Biochemist: A phenylalanine sits on a strand of our target, a DUF4333 domain-containing protein from Gordonia, facing a nanobody binder.

The target sequence is: MRARIAGGIAAAAVVFAGLTGCSVEASVGGKSVSKSELETKAKAALQPQVNVTFDEFRCQGGLELKTGKTQQCAIQFNNQWQIVNVTATDDDGKFNVKTVPGIVPQPEWAK

The starting nanobody is: DVQLQASGGGSVQAGGSLRLSCVASQNIFDFFLMGWYRQVPGSQRERVALIFDLGTYYAGSVEGRFTISRDNAKNSIYLQMNNLKPEDSAVYYCRAFDGRDYWGQGTQVTVSS

Structure prediction before any mutation:
Amino acid sequence: MRARIAGGIAAAAVVFAGLTGCSVEASVGGKSVSKSELETKAKAALQPQVNVTFDEFRCQGGLELKTGKTQQCAIQFNNQWQIVNVTATDDDGKFNVKTVPGIVPQPEWAK
Amino acid sequence: DVQLQASGGGSVQAGGSLRLSCVASQNIFDFFLMGWYRQVPGSQRERVALIFDLGTYYAGSVEGRFTISRDNAKNSIYLQMNNLKPEDSAVYYCRAFDGRDYWGQGTQVTVSS
């Protein structure tokens, strides 16, 4: 589905960027997580819920575990990429994994 | 509140076809995935087919015979079931997932030999 990218994503990004897509919760310990640990933990939170094995789960970096901090990640399946935003939801190590509807080109940081 | 209405079940002879439909009360573009599951009495509900932006998934027992599709303009997904076998008899349930699970009421499919 590409209609949202052409018109809806622009409007949704302005108004409803946080209202679309899939949102799941996960938890880790500590004050921050590295890039690789975030990739592992976010993938583990999302993959069982959707019952599919992703080909890739890449993040741009790690995440500070303080409410409101975010990190951009992406999943790959069937040679297609989709953005996944990760947001710390408390100061105790909980975070939310939220997909962004639509297919995107492979992110530069995932090459 | 998301509501899913499944329909299209019925009785057919082995080798026959059926097309299931599931209509959502909300825009289905906002779900990460939708799909079909089935259940026979005394068993756990099993995954049949999933559809999401990145593609589709099929259980091995139905691959090549069933096709899932979606029509965002009609807020609907479909399951085209061809070459049906008695083992396909079950109640079929529509699922949507956005971090929470939503399930339809189910539609009975009965395949006789």

How should I read each round?

Structural biologist: That residue is target Phe77, with each chain numbered sequentially rather than by antibody convention. All structures and binding effects here come from computation, not measurement. Each round edits the binder in the best design so far, and edits carry forward only if the variant ranks higher.

Biochemist: What do F29I and F32E do in CDR1?

Structural biologist: Binder Phe29 rests on target Pro101, and binder Phe32 on target Cys22, Val50, Phe54, Ile75 and Thr99. The variant ranks far lower, with no reliable pose. Burying a charge in that greasy patch is probably costly, though the edits aren't separated.

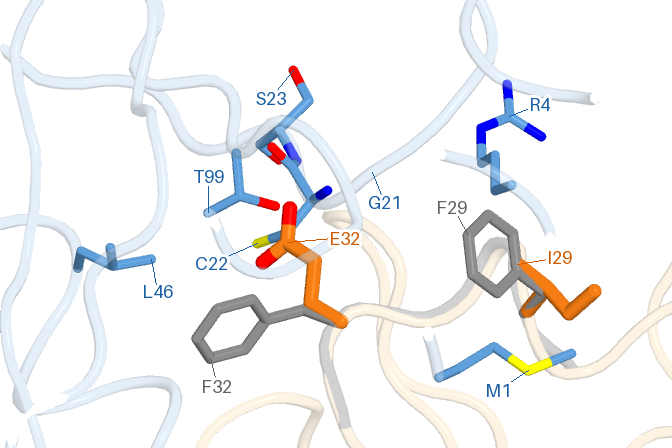
F32E and F29I are overlaid on the earlier pose near target Cys22, Leu46 and Thr99, with old side chains gray, new ones orange and target residues blue. Dashes in these pictures mark polar contacts in a single prediction; the text goes by what most predictions agree on, which may be fewer bonds.

Biochemist: And F52L with D53N, in CDR2?

Structural biologist: Binder Phe52 touches target Val52 and Phe77, while binder Asp53 hydrogen-bonds to the target's Gly102 backbone. The pair is predicted to be very damaging. The nanobody can't be placed confidently; losing either the ring or the charge could be responsible.

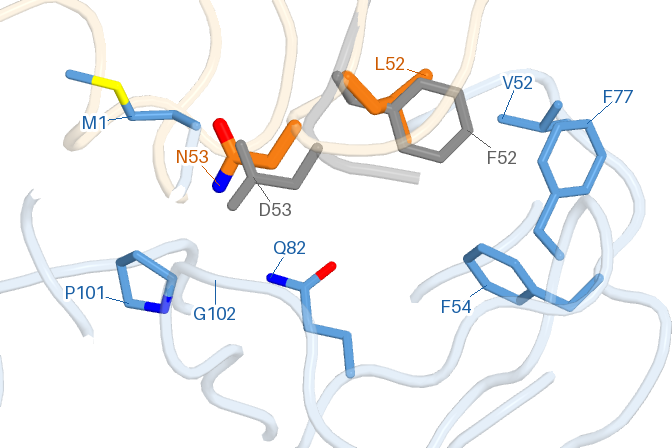
D53N and F52L are overlaid on the earlier pose near target Val52, Phe77 and Gly102.

Biochemist: What about R95Q and D98H in CDR3?

Structural biologist: Binder Arg95 hydrogen-bonds to the target's Gln49 backbone, and binder Asp98 pairs backbones with target Ser23. By the model, this variant is far less likely to bind. No convincing complex emerges. Glutamine may lack arginine's reach, but histidine could also contribute.

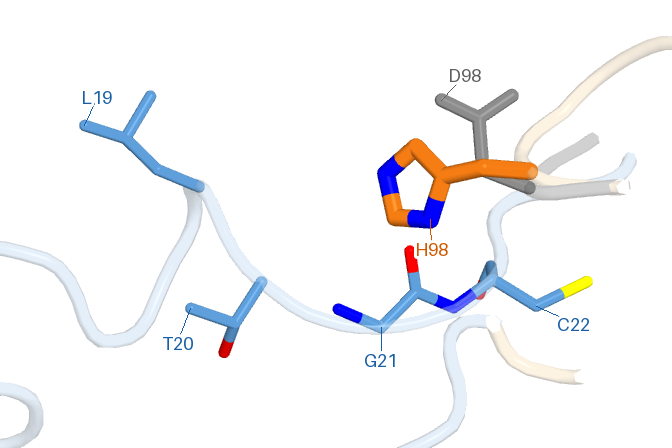
D98H is overlaid on the earlier pose near target Gly21 and Cys22.

Biochemist: How do D30S and F52Y fare?

Structural biologist: Binder Asp30 pairs backbones with target Gly21, and binder Phe52 meets target Val52 and Phe77. The edits are predicted to weaken binding greatly, leaving the pose uncertain. Tyrosine's hydroxyl may be unwelcome among nonpolar neighbours, though this round doesn't isolate it.

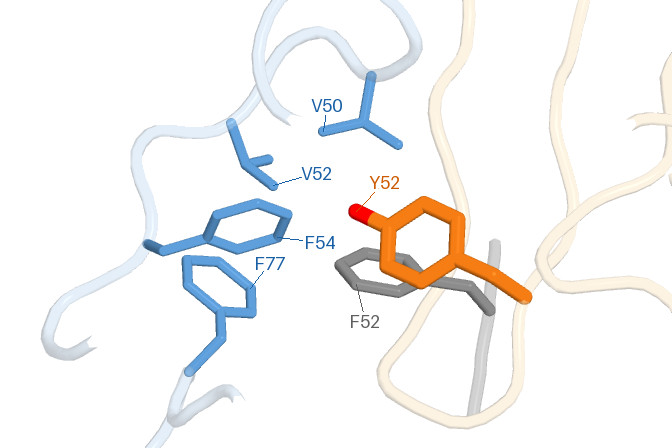
F52Y is shown with target Val50, Val52, Phe54 and Phe77.

Biochemist: What happens with L54I and T56P?

Structural biologist: In CDR2, Leu54 lies against target Ile75, Phe77, Gln80, Trp81 and Gln82, while binder Thr56 grazes target Phe77. The variant ranks lower and has no dependable pose. Isoleucine's branching may fit those strands poorly, or proline may distort the loop.

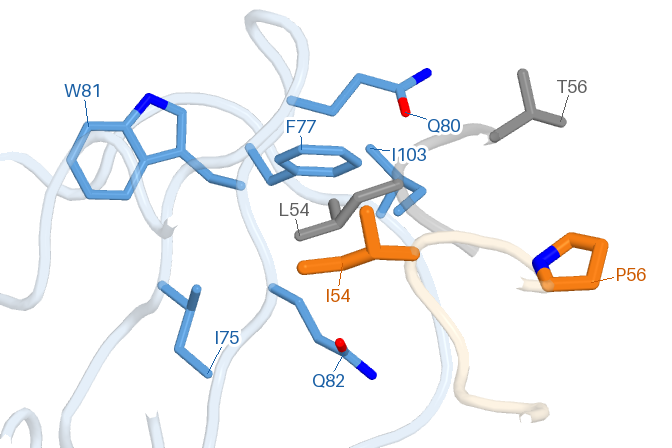
L54I and T56P are shown with target Ile75, Phe77 and Gln82.

Biochemist: And L50G with R95K?

Structural biologist: Leu50, in CDR2, brushes target Val50 and Asn51; binder Arg95 bonds to the target's Gln49 backbone. The pair is predicted to be neutral and isn't kept. Glycine makes no lasting contact, while lysine hydrogen-bonds to target Gln49. The pose shifts: binder Asp53 and Tyr57 gain bonds to target Gln82 and Gln49 respectively, and binder Leu33 leaves target Val50. Gains and losses may cancel.

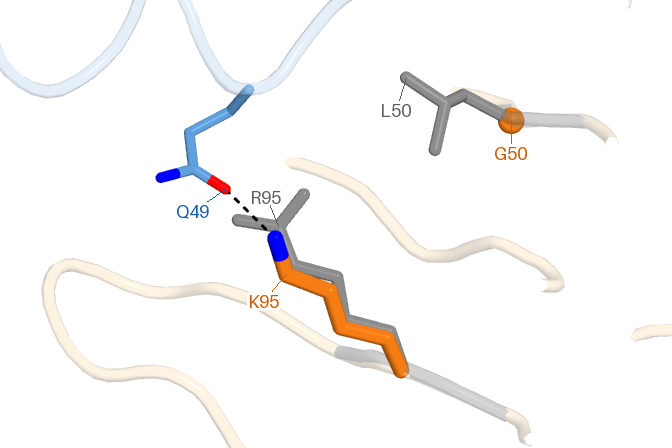
R95K and L50G are shown near target Gln49, with the old binder overlaid on the new pose.

Biochemist: What do N27W and T56F do?

Structural biologist: Asn27, in CDR1, has no consistent partner, and binder Thr56 only skims target Phe77. The variant ranks higher and becomes the best design so far. Neither new ring holds a target contact, so the effect may be indirect. In a shifted pose, binder Asp30 pairs backbones with target Thr99, and binder Phe31 meets target Lys98. Binder Phe32 loses target Cys22 and Thr99, and binder Asp53 loses target Gly102.

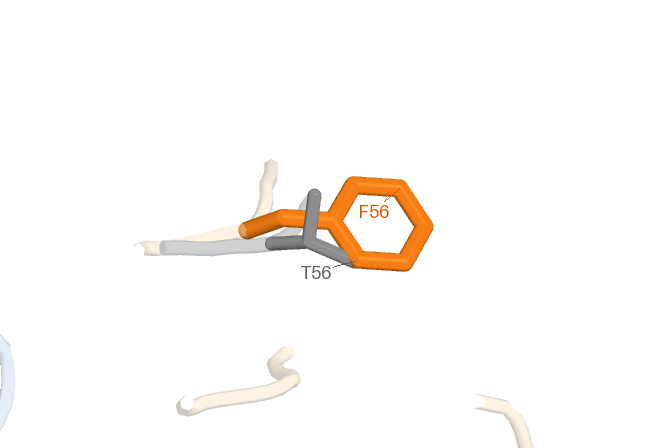
T56F is shown with the old binder overlaid on the new pose and no target residue close enough to draw.

Biochemist: How about F52L and L54M?

Structural biologist: Binder Phe52 now touches target Val50 and Phe77; binder Leu54 covers target Ile75, Phe77, Gln80 and Gln82. The pair is predicted to be strongly deleterious, with no trustworthy pose. Both replacements are hydrophobic, suggesting that shape matters as well as greasiness.

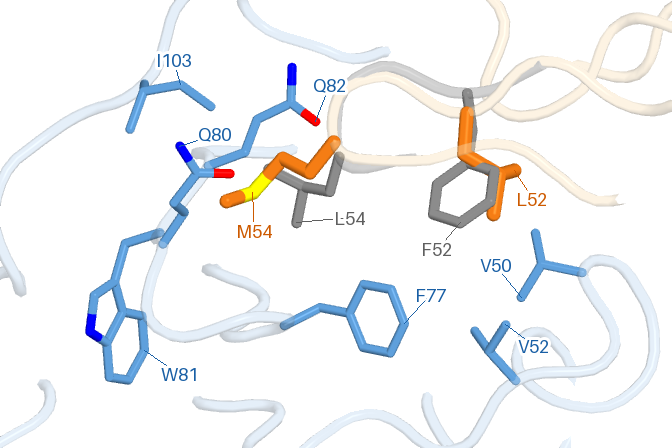
L54M and F52L are overlaid on the earlier pose near target Val50, Phe77 and Gln82.

Biochemist: And F56T alone?

Structural biologist: Binder Phe56 has no stable target contact. Restoring threonine ranks lower, so phenylalanine stays. Threonine has no such contact either, so the contacts don't explain the difference.

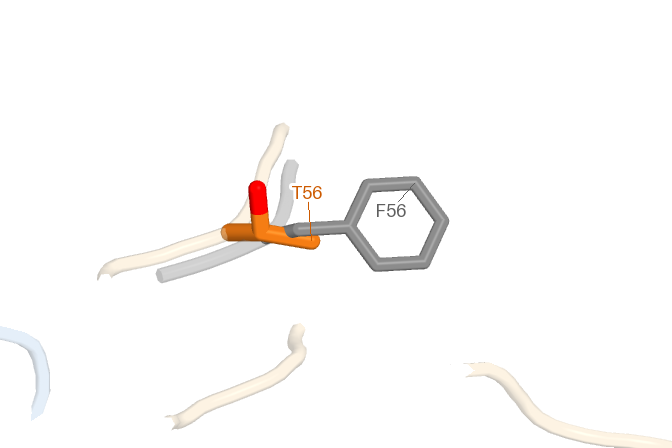
F56T is shown with no target residue close enough to draw.

Biochemist: What does F52Y do by itself?

Structural biologist: Binder Phe52 sits against target Val50 and Phe77. The edit is predicted to weaken binding sharply, and the pose becomes unreliable. Only a hydroxyl has been added, which presumably crowds the patch or is buried without a hydrogen-bond partner.

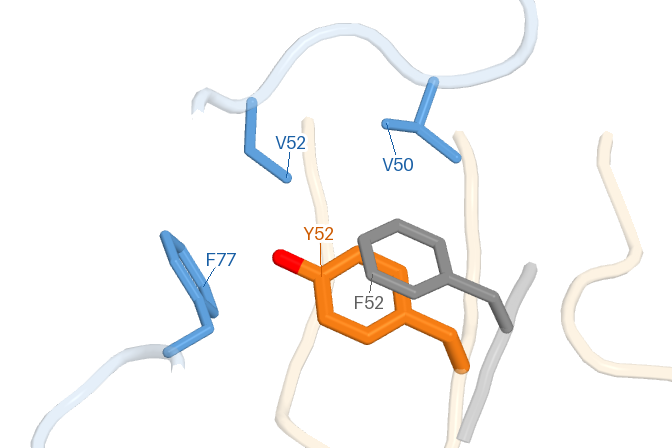
F52Y is shown with target Val50, Val52 and Phe77.

Biochemist: And F56T together with Y57S?

Structural biologist: In CDR2, Phe56 still lacks a regular partner, and Tyr57 leans on target Asn51. The pair is predicted to be advantageous, and both edits carry forward. The pose shifts: serine hydrogen-bonds to the target's Val50 backbone, threonine grazes target Val52, and binder Phe32 leaves target Phe54. Since F56T alone ranks lower, the credit points to Y57S, perhaps because a short polar side chain can approach that backbone closely.

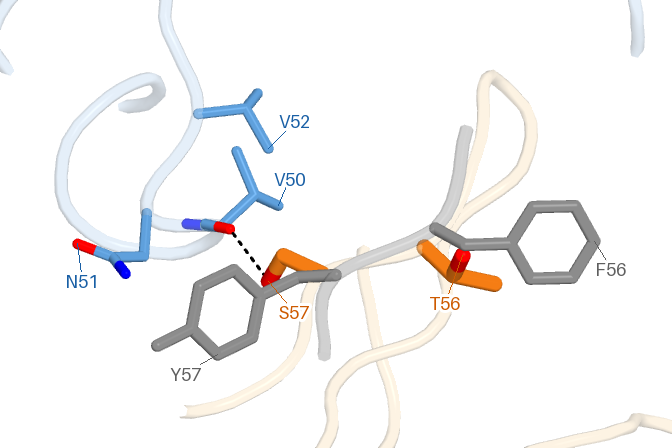
Y57S and F56T are shown with target Val50, Asn51 and Val52.

Biochemist: What about F32M and D98E?

Structural biologist: Binder Phe32 now contacts target Leu46, Gln49, Val50 and Thr99, while binder Asp98 has no settled partner. The variant ranks lower. Methionine keeps only target Leu46 and Thr99, and glutamate finds no lasting contact. A flexible chain probably covers the target's helix less well than a broad ring.

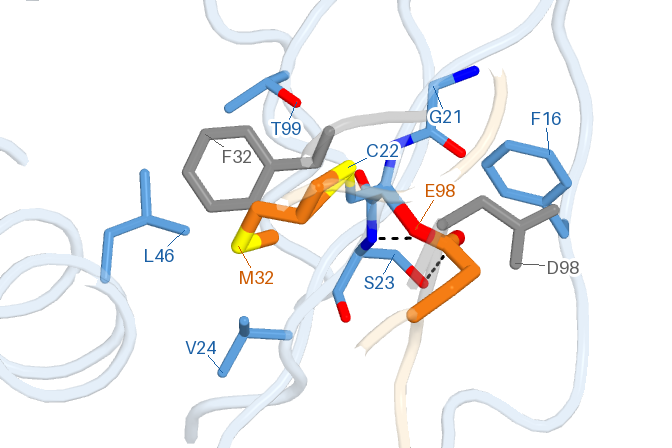
F32M and D98E are shown with target Cys22, Leu46 and Thr99.

Biochemist: How do L54I and F97G fare?

Structural biologist: Binder Leu54 lies on the strands around target Phe77, its backbone bonded to target Asn78. Phe97, in CDR3, rests on target Gln49. By the model, binding is much less likely, and no clear pose forms. Altered branching, a lost ring or a floppier CDR3 could each contribute.

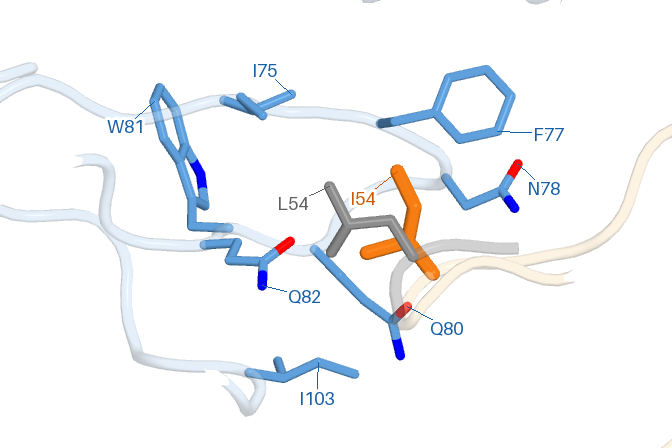
L54I is overlaid on the earlier pose near target Phe77, Asn78 and Gln82.

Biochemist: And F29D with L54F?

Structural biologist: Binder Phe29 touches target Pro101, and binder Leu54 has those same strand contacts. This variant ranks far lower and can't be placed reliably. Aspartate may be a poor partner for proline's nonpolar ring, or phenylalanine too bulky for leucine's space.

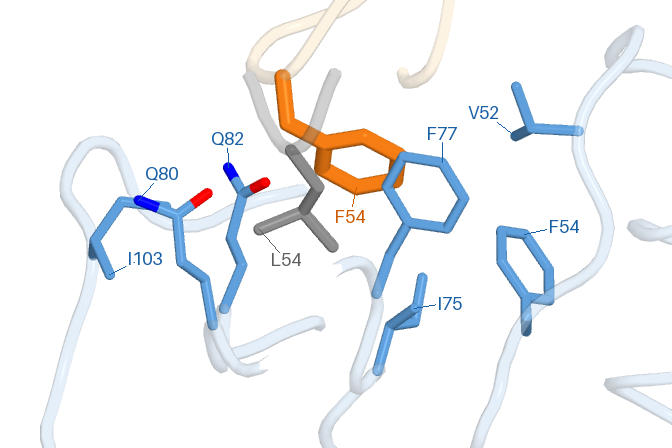
L54F is shown with target Ile75, Phe77 and Gln82.

Biochemist: What happens with F52L and L54R?

Structural biologist: Binder Phe52 and Leu54 both press on target Phe77, the former also reaching target Val50 and Val52. The edits are predicted to be severely damaging, with no credible pose. Removing a ring while adding a long, charged chain plausibly disrupts that hydrophobic cluster.

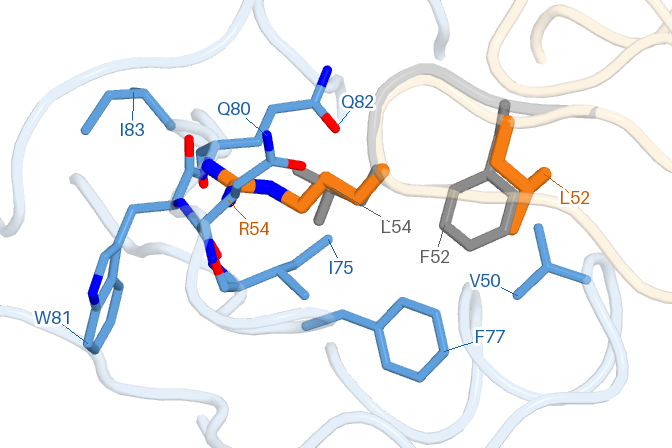
L54R and F52L are overlaid on the earlier pose near target Val50, Ile75 and Phe77.

Biochemist: What about L33V?

Structural biologist: Leu33, in CDR1, touches Gln49 and Val50 on the target's helix. The edit is predicted to strengthen binding and joins the best design so far. Valine has the same partners, so contacts alone don't explain the gain; a shorter, less flexible side chain may settle there more easily.

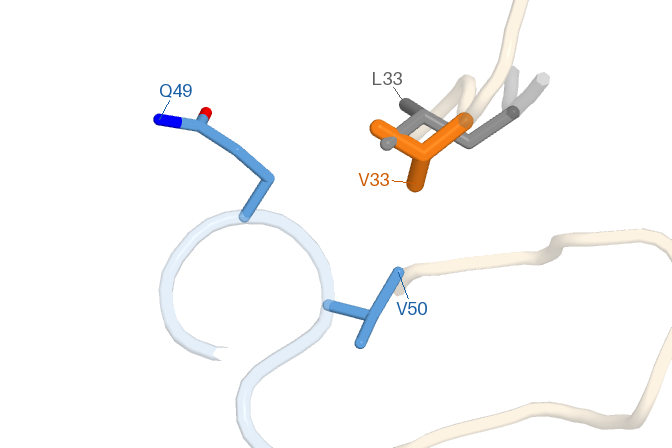
L33V is shown with target Gln49 and Val50.

Biochemist: And D98E alone?

Structural biologist: Binder Asp98 now brushes target Ala11, Ala12 and Ala13. The edit is predicted to be tolerated, ranking about the same, and isn't kept. In a shifted pose, glutamate forms a salt bridge with target Lys98, and binder Arg95 gains a bond to the target's Gln49 backbone. The cost of taking polar groups out of water may offset these gains.

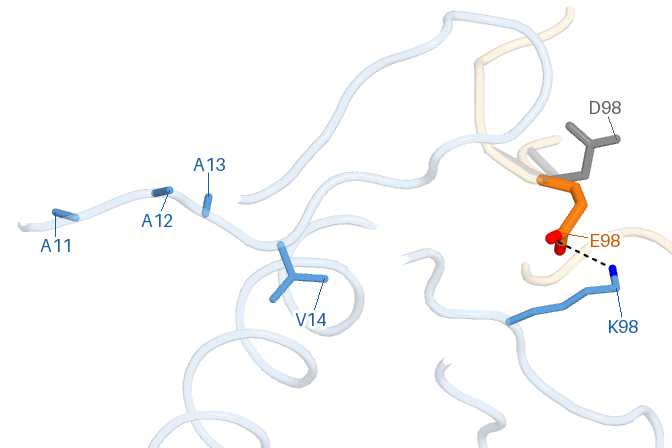
D98E is shown with target Ala11, Ala12, Ala13 and Lys98.

Biochemist: How do L54M and R95Q fare?

Structural biologist: Binder Leu54 contacts target Ile75, Phe77, Asn78, Gln80 and Gln82; binder Arg95 hydrogen-bonds to target Gln49. The pair is predicted to be highly deleterious. Methionine loses target Asn78 and Gln80, and glutamine hardly reaches target Gln49. As the pose shifts, binder Phe32 replaces binder Phe52 against target Phe54, binder Val33 leaves target Gln49, and binder Ser57 loses its hydrogen bond. The interface seems to loosen broadly, and either edit could be the cause.

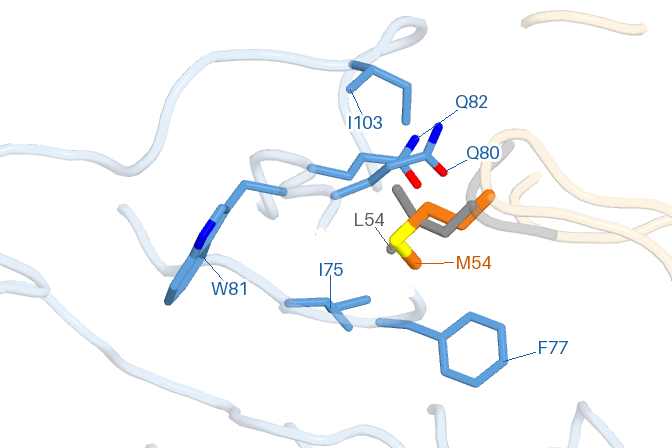
L54M is shown with target Ile75, Phe77, Gln80 and Gln82.

Biochemist: And F32L with D53L?

Structural biologist: Binder Phe32 spans the target's helix and Thr99, while binder Asp53 hydrogen-bonds to target Gln82 and the target's Gly102 backbone. The variant ranks far lower, its pose unresolved. Leucine offers less surface than the ring and can't make aspartate's side-chain bonds, so either loss may matter.

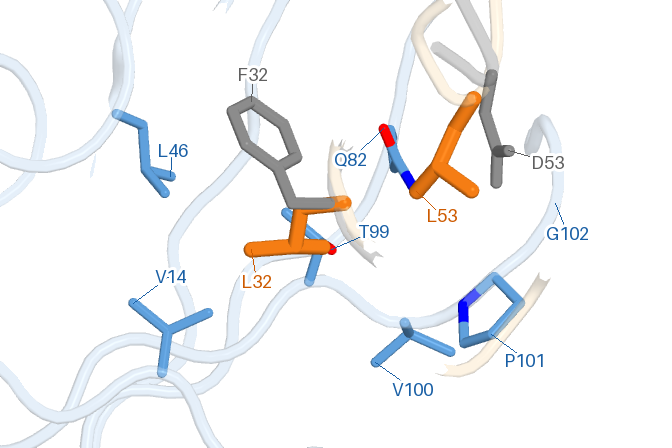
F32L and D53L are overlaid on the earlier pose near target Leu46, Gln82, Thr99 and Gly102.

Biochemist: Which design is best overall?

Structural biologist: The one carrying N27W, L33V and Y57S, with binder position 56 back to threonine. It ranks far higher than the start, and its predicted interface is confident.

Its sequence is: DVQLQASGGGSVQAGGSLRLSCVASQWIFDFFVMGWYRQVPGSQRERVALIFDLGTSYAGSVEGRFTISRDNAKNSIYLQMNNLKPEDSAVYYCRAFDGRDYWGQGTQVTVSS

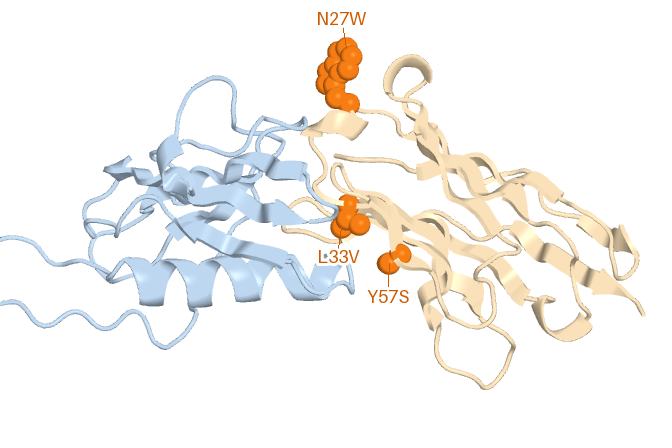
The whole final complex shows the target in pale blue and the binder in pale orange, with side chains that differ from the start as orange spheres.

Biochemist: So what does this target want from a binder?

Structural biologist: The predictions favor closely fitted hydrophobic side chains around target Phe77 and Val50. That means phenylalanine at binder position 52, where even tyrosine ranks far lower. Binder Leu54 on the strands and binder Phe32 on the helix also look preferred, though their replacements always come with another edit. Valine is favored over leucine at binder position 33.

Around that core, the predictions favor hydrogen bonds: a small serine at binder position 57 for the target's Val50 backbone and, less certainly, binder Asp53 for target Gln82 and Gly102, plus a long, positive side chain at binder position 95 for target Gln49. Binder Trp27 has no isolated benefit, and binder position 98 accepts either acid, with no predicted gain from a salt bridge.

They argue against putting charge or a hydroxyl into the core, removing its rings, or treating its hydrophobic side chains as interchangeable.